The nanobody covered a surface of a helix-turn-helix protein from the Rhizobium/Agrobacterium group, made up of helical faces, a neighboring strand and a highly charged loop. The structures described here were modeled, and every effect on binding is a computed estimate that has not been tested in the laboratory.

Target: MITAAQIRGARAMIGLSLEELSTASNLPVSAVAAVETEDAAPASNIVHALKAALEAHGIVFLASGNLDAGGPGIRLKLRDDEDDGIRPENLNSTNDD

Starting nanobody: QVQLQESGGGLVQAGGSLRLSCAASGRTSSLMAMGWFRQAPGKEREFVATVFLISGFLVYADFVKGRFTLSRDNAKNMVYLQMNSLKPEDTAVYYCGARRFALGVRNPSEYDYWGQGTQVTVSS

Predicted structure:
């Protein structure tokens, strides 16, 4: 399960207010604030909604407990340029020049 | 590479309306967000509004206060800023910006691509 710190960090990286994240996740502002302030163990459905909203806005949450490069983290999603790039078989350009 | 071209600026009397357009071309599928900033002479580039291109979620600066509406046409890679109830304080060059990462959506230093700007002048 992702942590309050990861949620706070992700929101800060994007630059969304609590109110904006509330709107994006369809949660009351109080619910978002409670998760971020660690007032109590958050309900899993609330954490899931926040995670989904942040992922839809370009966040990738890095799993905790993985022995890869360290503990839990966050990173920014990179979109590939599929719609106007060269196809995998090294085909012709799709531009109209 | 992404190219952005603004249009729709001009001279309007206070209380009037203008609609700005931004056309994106090139590798537009790599973009996470597109938005508008403005810059008055001698001032820093100021955030106006942005849209997240996947979700459609909109973010506005506080001074907008419902006067401006950001919209988009995904099929045409167009973003529009409808500006109503214009005030002389809205006079500025308006820039379309676009970004590949969802980092600091209000921060102009985090935008990867910019148009050349379109002048909006609101007479008193």
């Amino acid at each position: 399960m992702i942590t309050a710190a990861q949620i706070r960090g992700a929101r800060a990286m994007i630059g969304l207010s609590l109110e904006e994240l509330s709107t994006a996740s369809n949660l009351p502002v109080s619910a978002v604030a409670a998760v971020e302030t660690e007032d109590a163990a958050p309900a899993s459905n609330i954490v899931h909604a926040l995670k989904a909203a942040l992922e839809a806005h370009g966040i990738v949450f890095l799993a905790s407990g993985n022995l890869d490069a360290g503990g839990p983290g966050i990173r920014l999603k990179l979109r590939d340029d599929e719609d106007d790039g060269i196809r995998p078989e090294n085909l012709n350009s799709t531009n109209d020049d | 590479q992404v190219q952005l071209q603004e249009s729709g600026g001009g001279l309007v009397q206070a209380g009037g309306s203008l609609r700005l357009s931004c056309a994106a071309s090139g590798r537009t599928s790599s973009l996470m967000a597109m938005g508008w900033f403005r810059q008055a002479p001698g001032k820093e580039r100021e955030f106006v509004a942005t849209v997240f291109l996947i979700s459609g979620f909109l973010v506005y600066a506080d001074f907008v206060k419902g006067r401006f509406t950001l919209s988009r046409d995904n099929a045409k890679n167009m973003v529009y800023l409808q500006m109503n109830s214009l005030k002389p304080e809205d006079t500025a060059v308006y820039y379309c910006g676009a970004r590949r990462f969802a980092l600091g959506v209000r921060n102009p230093s985090e935008y990867d691509y910019w148009g050349q700007g379109t002048q909006v002048t609101v007479s008193s």

Residues are numbered sequentially along each chain, without an antibody numbering scheme. At the start, CDR1 lay along the target loop around R79, CDR2 covered target L16, E20, T23, A24 and H57, and CDR3 reached target M13 to G15, E20 and L76 to L78. Every swap was in the nanobody, and each trial was built on and compared with the template, the best design up to that point.

The first trial combined M32Y, L58T and F101L, and predicted binding was weaker. In CDR1, M32 had rested on target R79; tyrosine extended over H57, G58, K77 and L78 too, and hydrogen-bonded to the K77 backbone. In CDR3, leucine at 101 kept target L76 and L78 but lost K77. Position 58 made no lasting contact either way, and binder S55 stopped packing against target H57. The tyrosine's broader reach did not make this combination a gain.

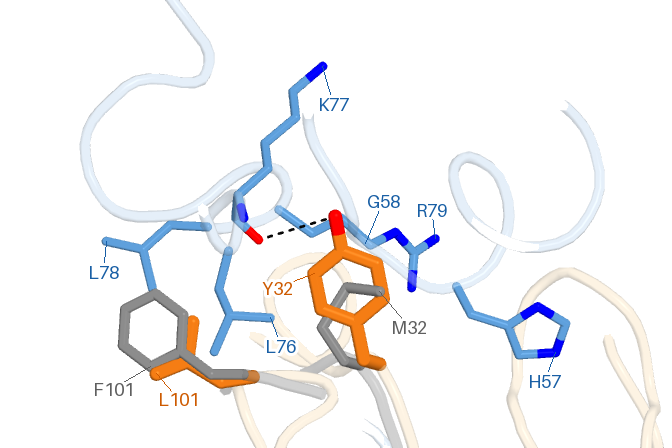
M32Y and F101L beside target H57, G58 and L76 to R79, with old side chains gray, new ones orange and target residues blue. Each close-up shows one of several predicted models, with close polar atoms joined by dashes; some don't hold up in repeat predictions, and the text doesn't count them.

L103W, in CDR3, made predicted binding much weaker. Leucine had nestled against target M13 and L76, whereas the tryptophan variant could not be placed reliably. This hydrophobic spot probably lacks room for so large a ring system.

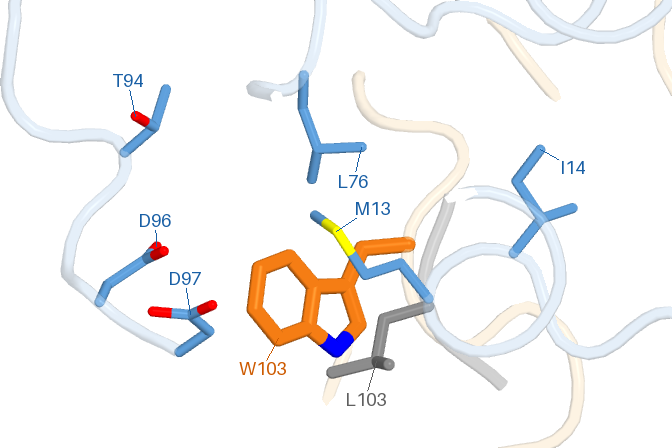
L103W with target M13, I14, L76, T94, D96 and D97.

With F57L, in CDR2, predicted binding was stronger, and the variant became the template. Phenylalanine had touched target E20, T23, A24 and H57. Leucine kept the last three and exchanged E20 for L16, while binder R27 lost touch with target D84. A smaller, branched side chain may fit better between these helical faces.

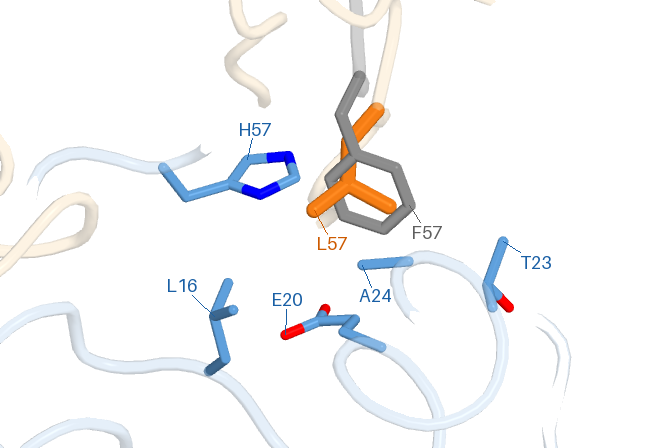
F57L among target L16, E20, T23, A24 and H57.

G104N, in CDR3, gave stronger predicted binding and was carried forward. Asparagine made the same backbone-to-backbone hydrogen bonds with target M13 and I14 as glycine had, and binder F52 lost contact with target L16. These contacts do not explain the gain, though replacing a flexible glycine could have steadied the loop.

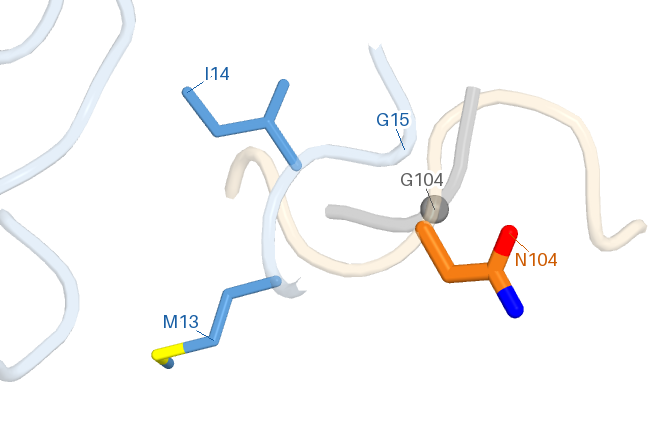
G104N next to target M13, I14 and G15.

Predicted binding became weaker with S29Y, in CDR1. Serine had made a backbone hydrogen bond to target R79 and, in this template, lay against D81. Tyrosine held no consistent contact, suggesting that its bulk kept the two loops from lying close together.

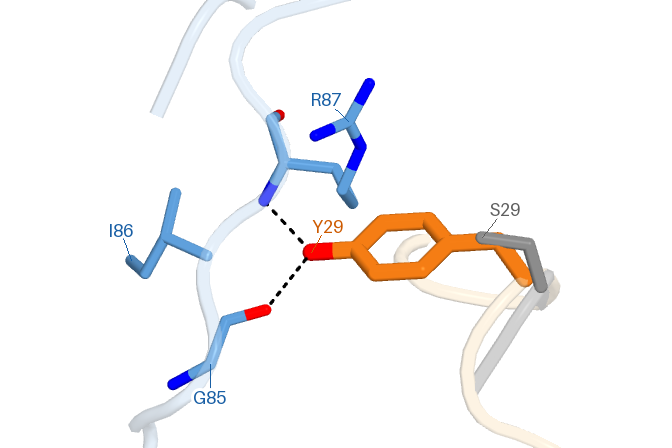
S29Y near target G85, I86 and R87, with the old binder superimposed on the new pose.

S55T, L57Y and F101L together left predicted binding far weaker. Threonine preserved the serine's packing and hydrogen bond with target H57 and added A56. Tyrosine gave up target L16, reached E20, and hydrogen-bonded to T23 and the E20 backbone. Leucine at 101 again missed target K77. Binder F52 regained target L16, but binder V59 and A102 lost target E20 and I14, respectively. The new hydrogen bonds may have come at the expense of nearby packing, although no single swap can be blamed.

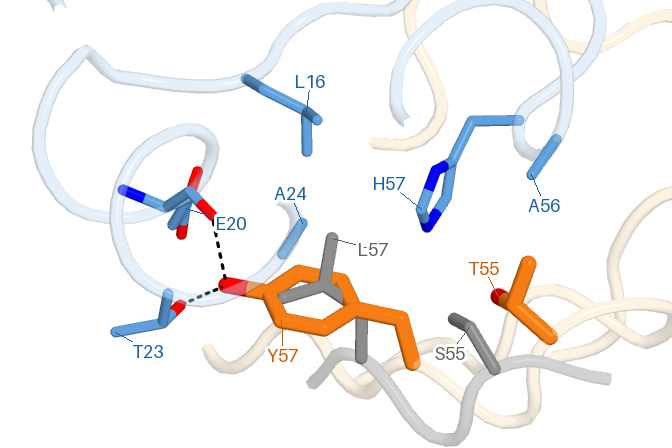
L57Y and S55T with target L16, E20, T23, A24, A56 and H57.

The trial of T28A, L57Q and F101L produced much weaker predicted binding. Position 28 had no stable contact before or after. Glutamine hydrogen-bonded to the target E20 backbone but gave up L16 and T23, and leucine at 101 lacked K77. Binder F52 and S55 picked up target L16 and A56, respectively, while binder A102's packing and N104's backbone bond with target I14 disappeared. Every combination containing F101L had fallen short, which hints that the ring matters, but that swap was never tested alone.

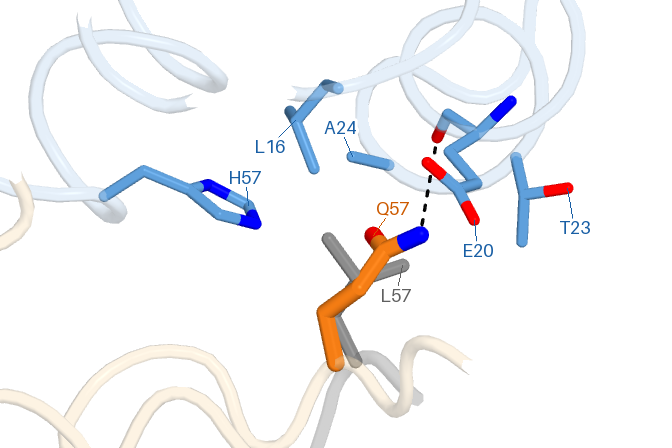
L57Q among target L16, E20, T23, A24 and H57.

For R27G, in CDR1, predicted binding was weaker. In this template, arginine formed salt bridges with target D80 and D81; glycine offered no replacement, although binder F52 regained target L16. Positive charge plausibly helps beside this acidic loop, and glycine may also have loosened CDR1.

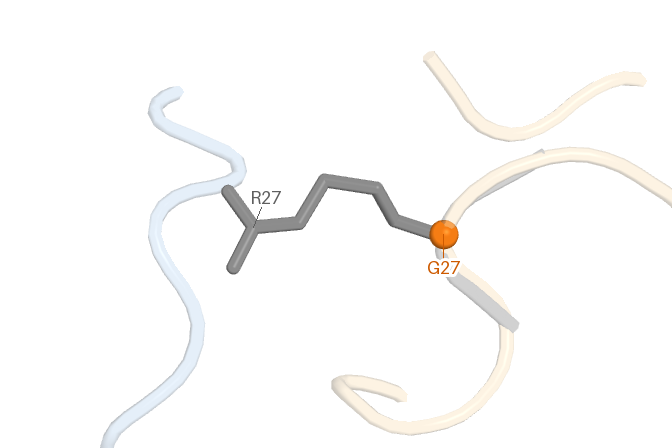
R27G, with the old binder superimposed on the new pose and no target residue near enough to draw.

Combining S29Y, A102E and R106N made predicted binding far weaker, and no dependable pose emerged. In the template, S29 bonded through its backbone to target R79, A102 touched target I14, and R106 paired with target E20 and hydrogen-bonded to the G15 backbone. S29Y had already been unfavorable alone. Placing a charge beside isoleucine and removing a salt bridge could each have added to the cost.

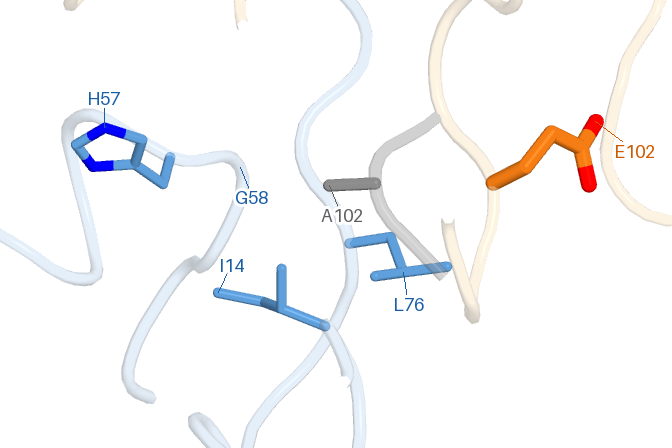
A102E with target I14, H57, G58 and L76, the variant superimposed on the earlier design's pose.

Predicted binding was much weaker after V59R, in CDR2. Valine had packed against target E20, so arginine might have seemed a natural partner, yet the complex could not be modeled with confidence. The long side chain may have crowded the site or repelled binder R106, which already paired with that glutamate.

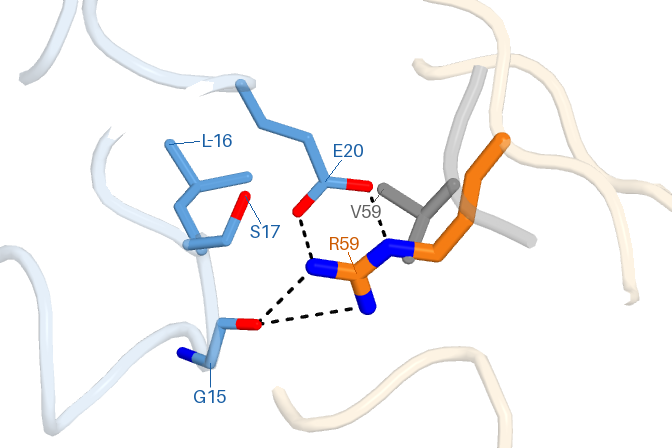
V59R near target G15, L16, S17 and E20.

R100K, in CDR3, left predicted binding essentially unchanged, and the template was kept. Arginine had only grazed target K77, lysine made no persistent contact, and binder F52 regained target L16. A swap that preserved charge at the rim apparently mattered little.

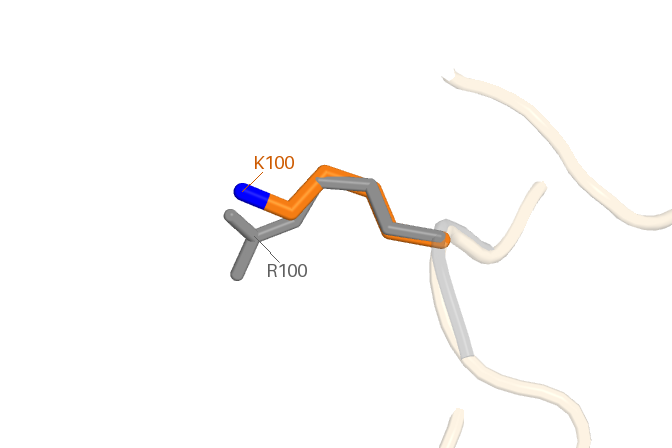
R100K, with no target residue near enough to draw.

S30E, L57F and N104D resulted in far weaker predicted binding. Serine had brushed target R79, D80 and D81, while glutamate brushed only R79. Phenylalanine traded target L16 for E20, undoing the earlier favorable swap, and aspartate kept the backbone bonds with target M13 and I14. The added negative charge may also have been unwelcome, particularly near the target's aspartates.

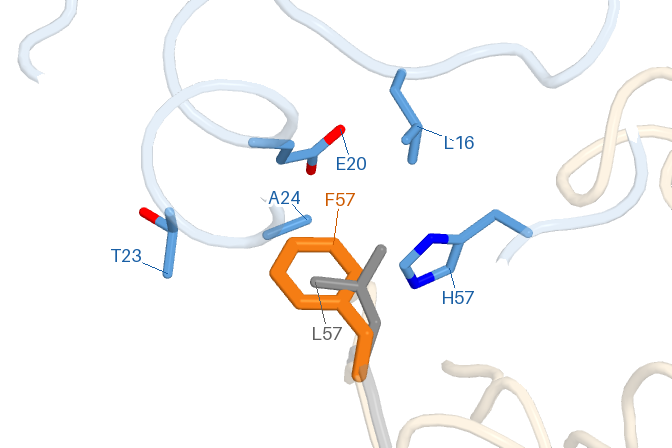
L57F among target L16, E20, T23, A24 and H57.

With R27H, F52T and L57M, predicted binding was much weaker and the pose was uncertain. The swaps replaced the arginine paired with target D80 and D81, the CDR2 ring on target I14 and H57, and the leucine spanning target L16, T23, A24 and H57. Reduced charge and lost aromatic packing are possible causes that this trial could not separate.

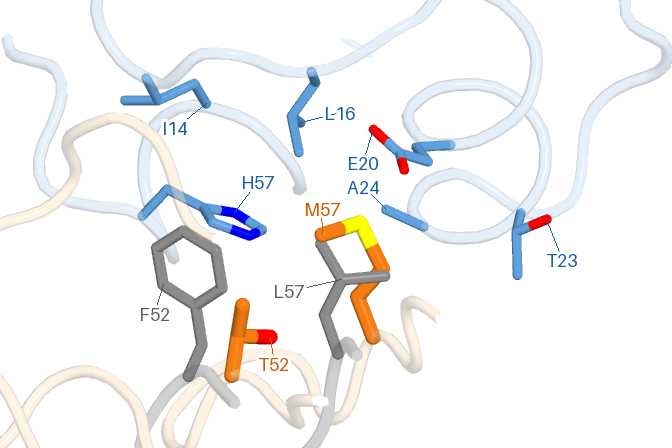
L57M and F52T with target I14, L16, E20, T23, A24 and H57.

F52Y alone made predicted binding far weaker. Phenylalanine had sat against target I14 and H57, and adding just a hydroxyl left no trustworthy pose. The site may offer neither space nor a hydrogen-bond partner for that group.

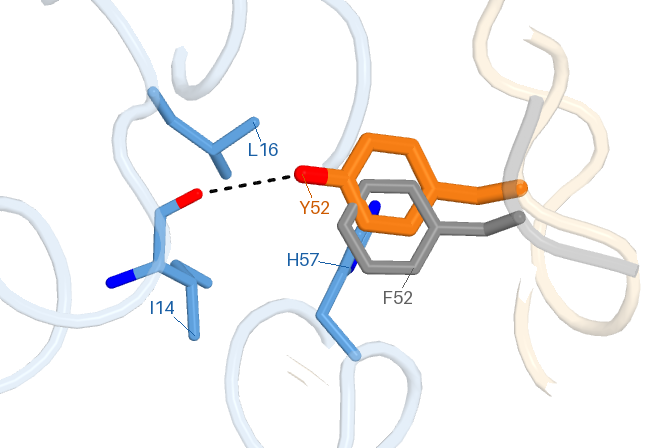
F52Y beside target I14, L16 and H57.

L58P, V105I and S109E gave stronger predicted binding, and all three entered the template. In CDR3, isoleucine kept the valine's backbone bond with target I14 and added packing against it. Leucine 58 had only skimmed target E20, and neither P58 nor either residue at 109 held a regular contact. Target L16 passed from binder L57 to F52. Fuller coverage of I14 is an appealing explanation, but proline's effect on CDR2 shape or the added surface charge could also have contributed.

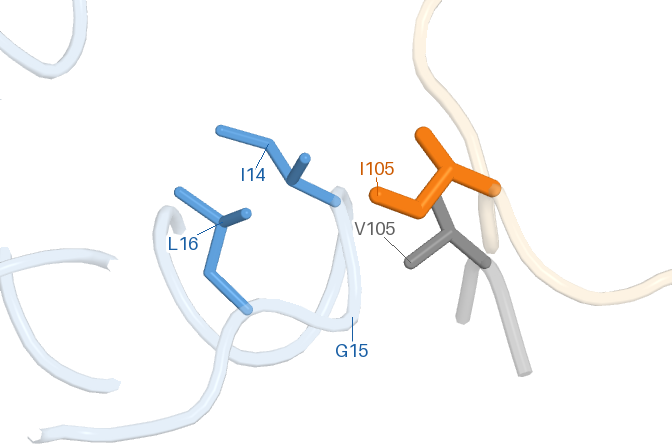
V105I against target I14, G15 and L16.

Under F52R, predicted binding was much weaker. Phenylalanine had covered target I14, L16 and H57, whereas the arginine variant found no convincing placement. Like the tyrosine and threonine results, this suggests a site suited to a wholly nonpolar ring.

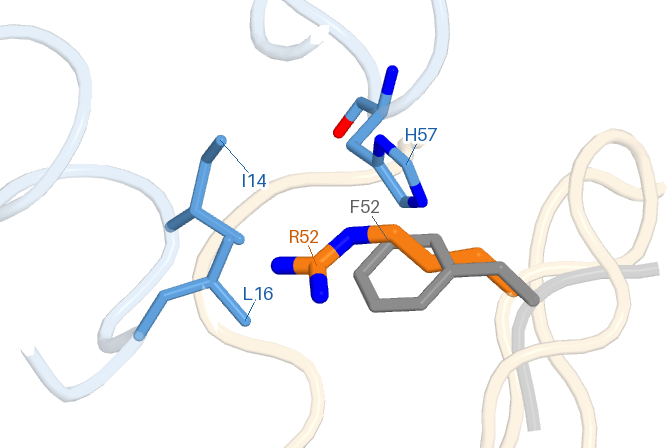
F52R with target I14, L16 and H57, the variant superimposed on the earlier design's pose.

The best design overall carried F57L, L58P, G104N, V105I and S109E. Its predicted binding was far stronger than that of the starting nanobody, and its interface was modeled with confidence.

Final nanobody: QVQLQESGGGLVQAGGSLRLSCAASGRTSSLMAMGWFRQAPGKEREFVATVFLISGLPVYADFVKGRFTLSRDNAKNMVYLQMNSLKPEDTAVYYCGARRFALNIRNPEEYDYWGQGTQVTVSS

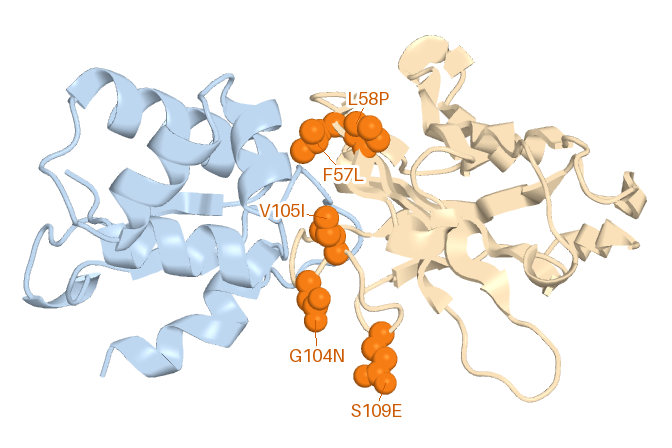
The final complex, with the target pale blue, the binder pale orange and side chains that differ from the start shown as orange spheres.

On this target, the predictions favored closely fitted nonpolar side chains alongside backbone hydrogen bonds. They favored binder F52 over target I14, L16 and H57, leucine at 57 against target T23, A24 and H57, and leucine at 103 against target M13 and L76. Binder N104 and I105 bonded to the target backbone at M13 and I14, though isoleucine's own benefit was not isolated. Less direct evidence supported binder F101 along target L76 to L78, S55 at target H57, and R106 at target G15 and E20. In CDR1, the backbones of S29 and L31 held target R79, with a small residue preferred at 29. Arginine at 27 outperformed glycine, although its salt bridges were absent from the final interface. The predictions argued against polar groups at binder position 52, large rings at 29, 57 and 103, and arginine at 59, and new hydrogen bonds did not rescue combinations that gave up existing packing.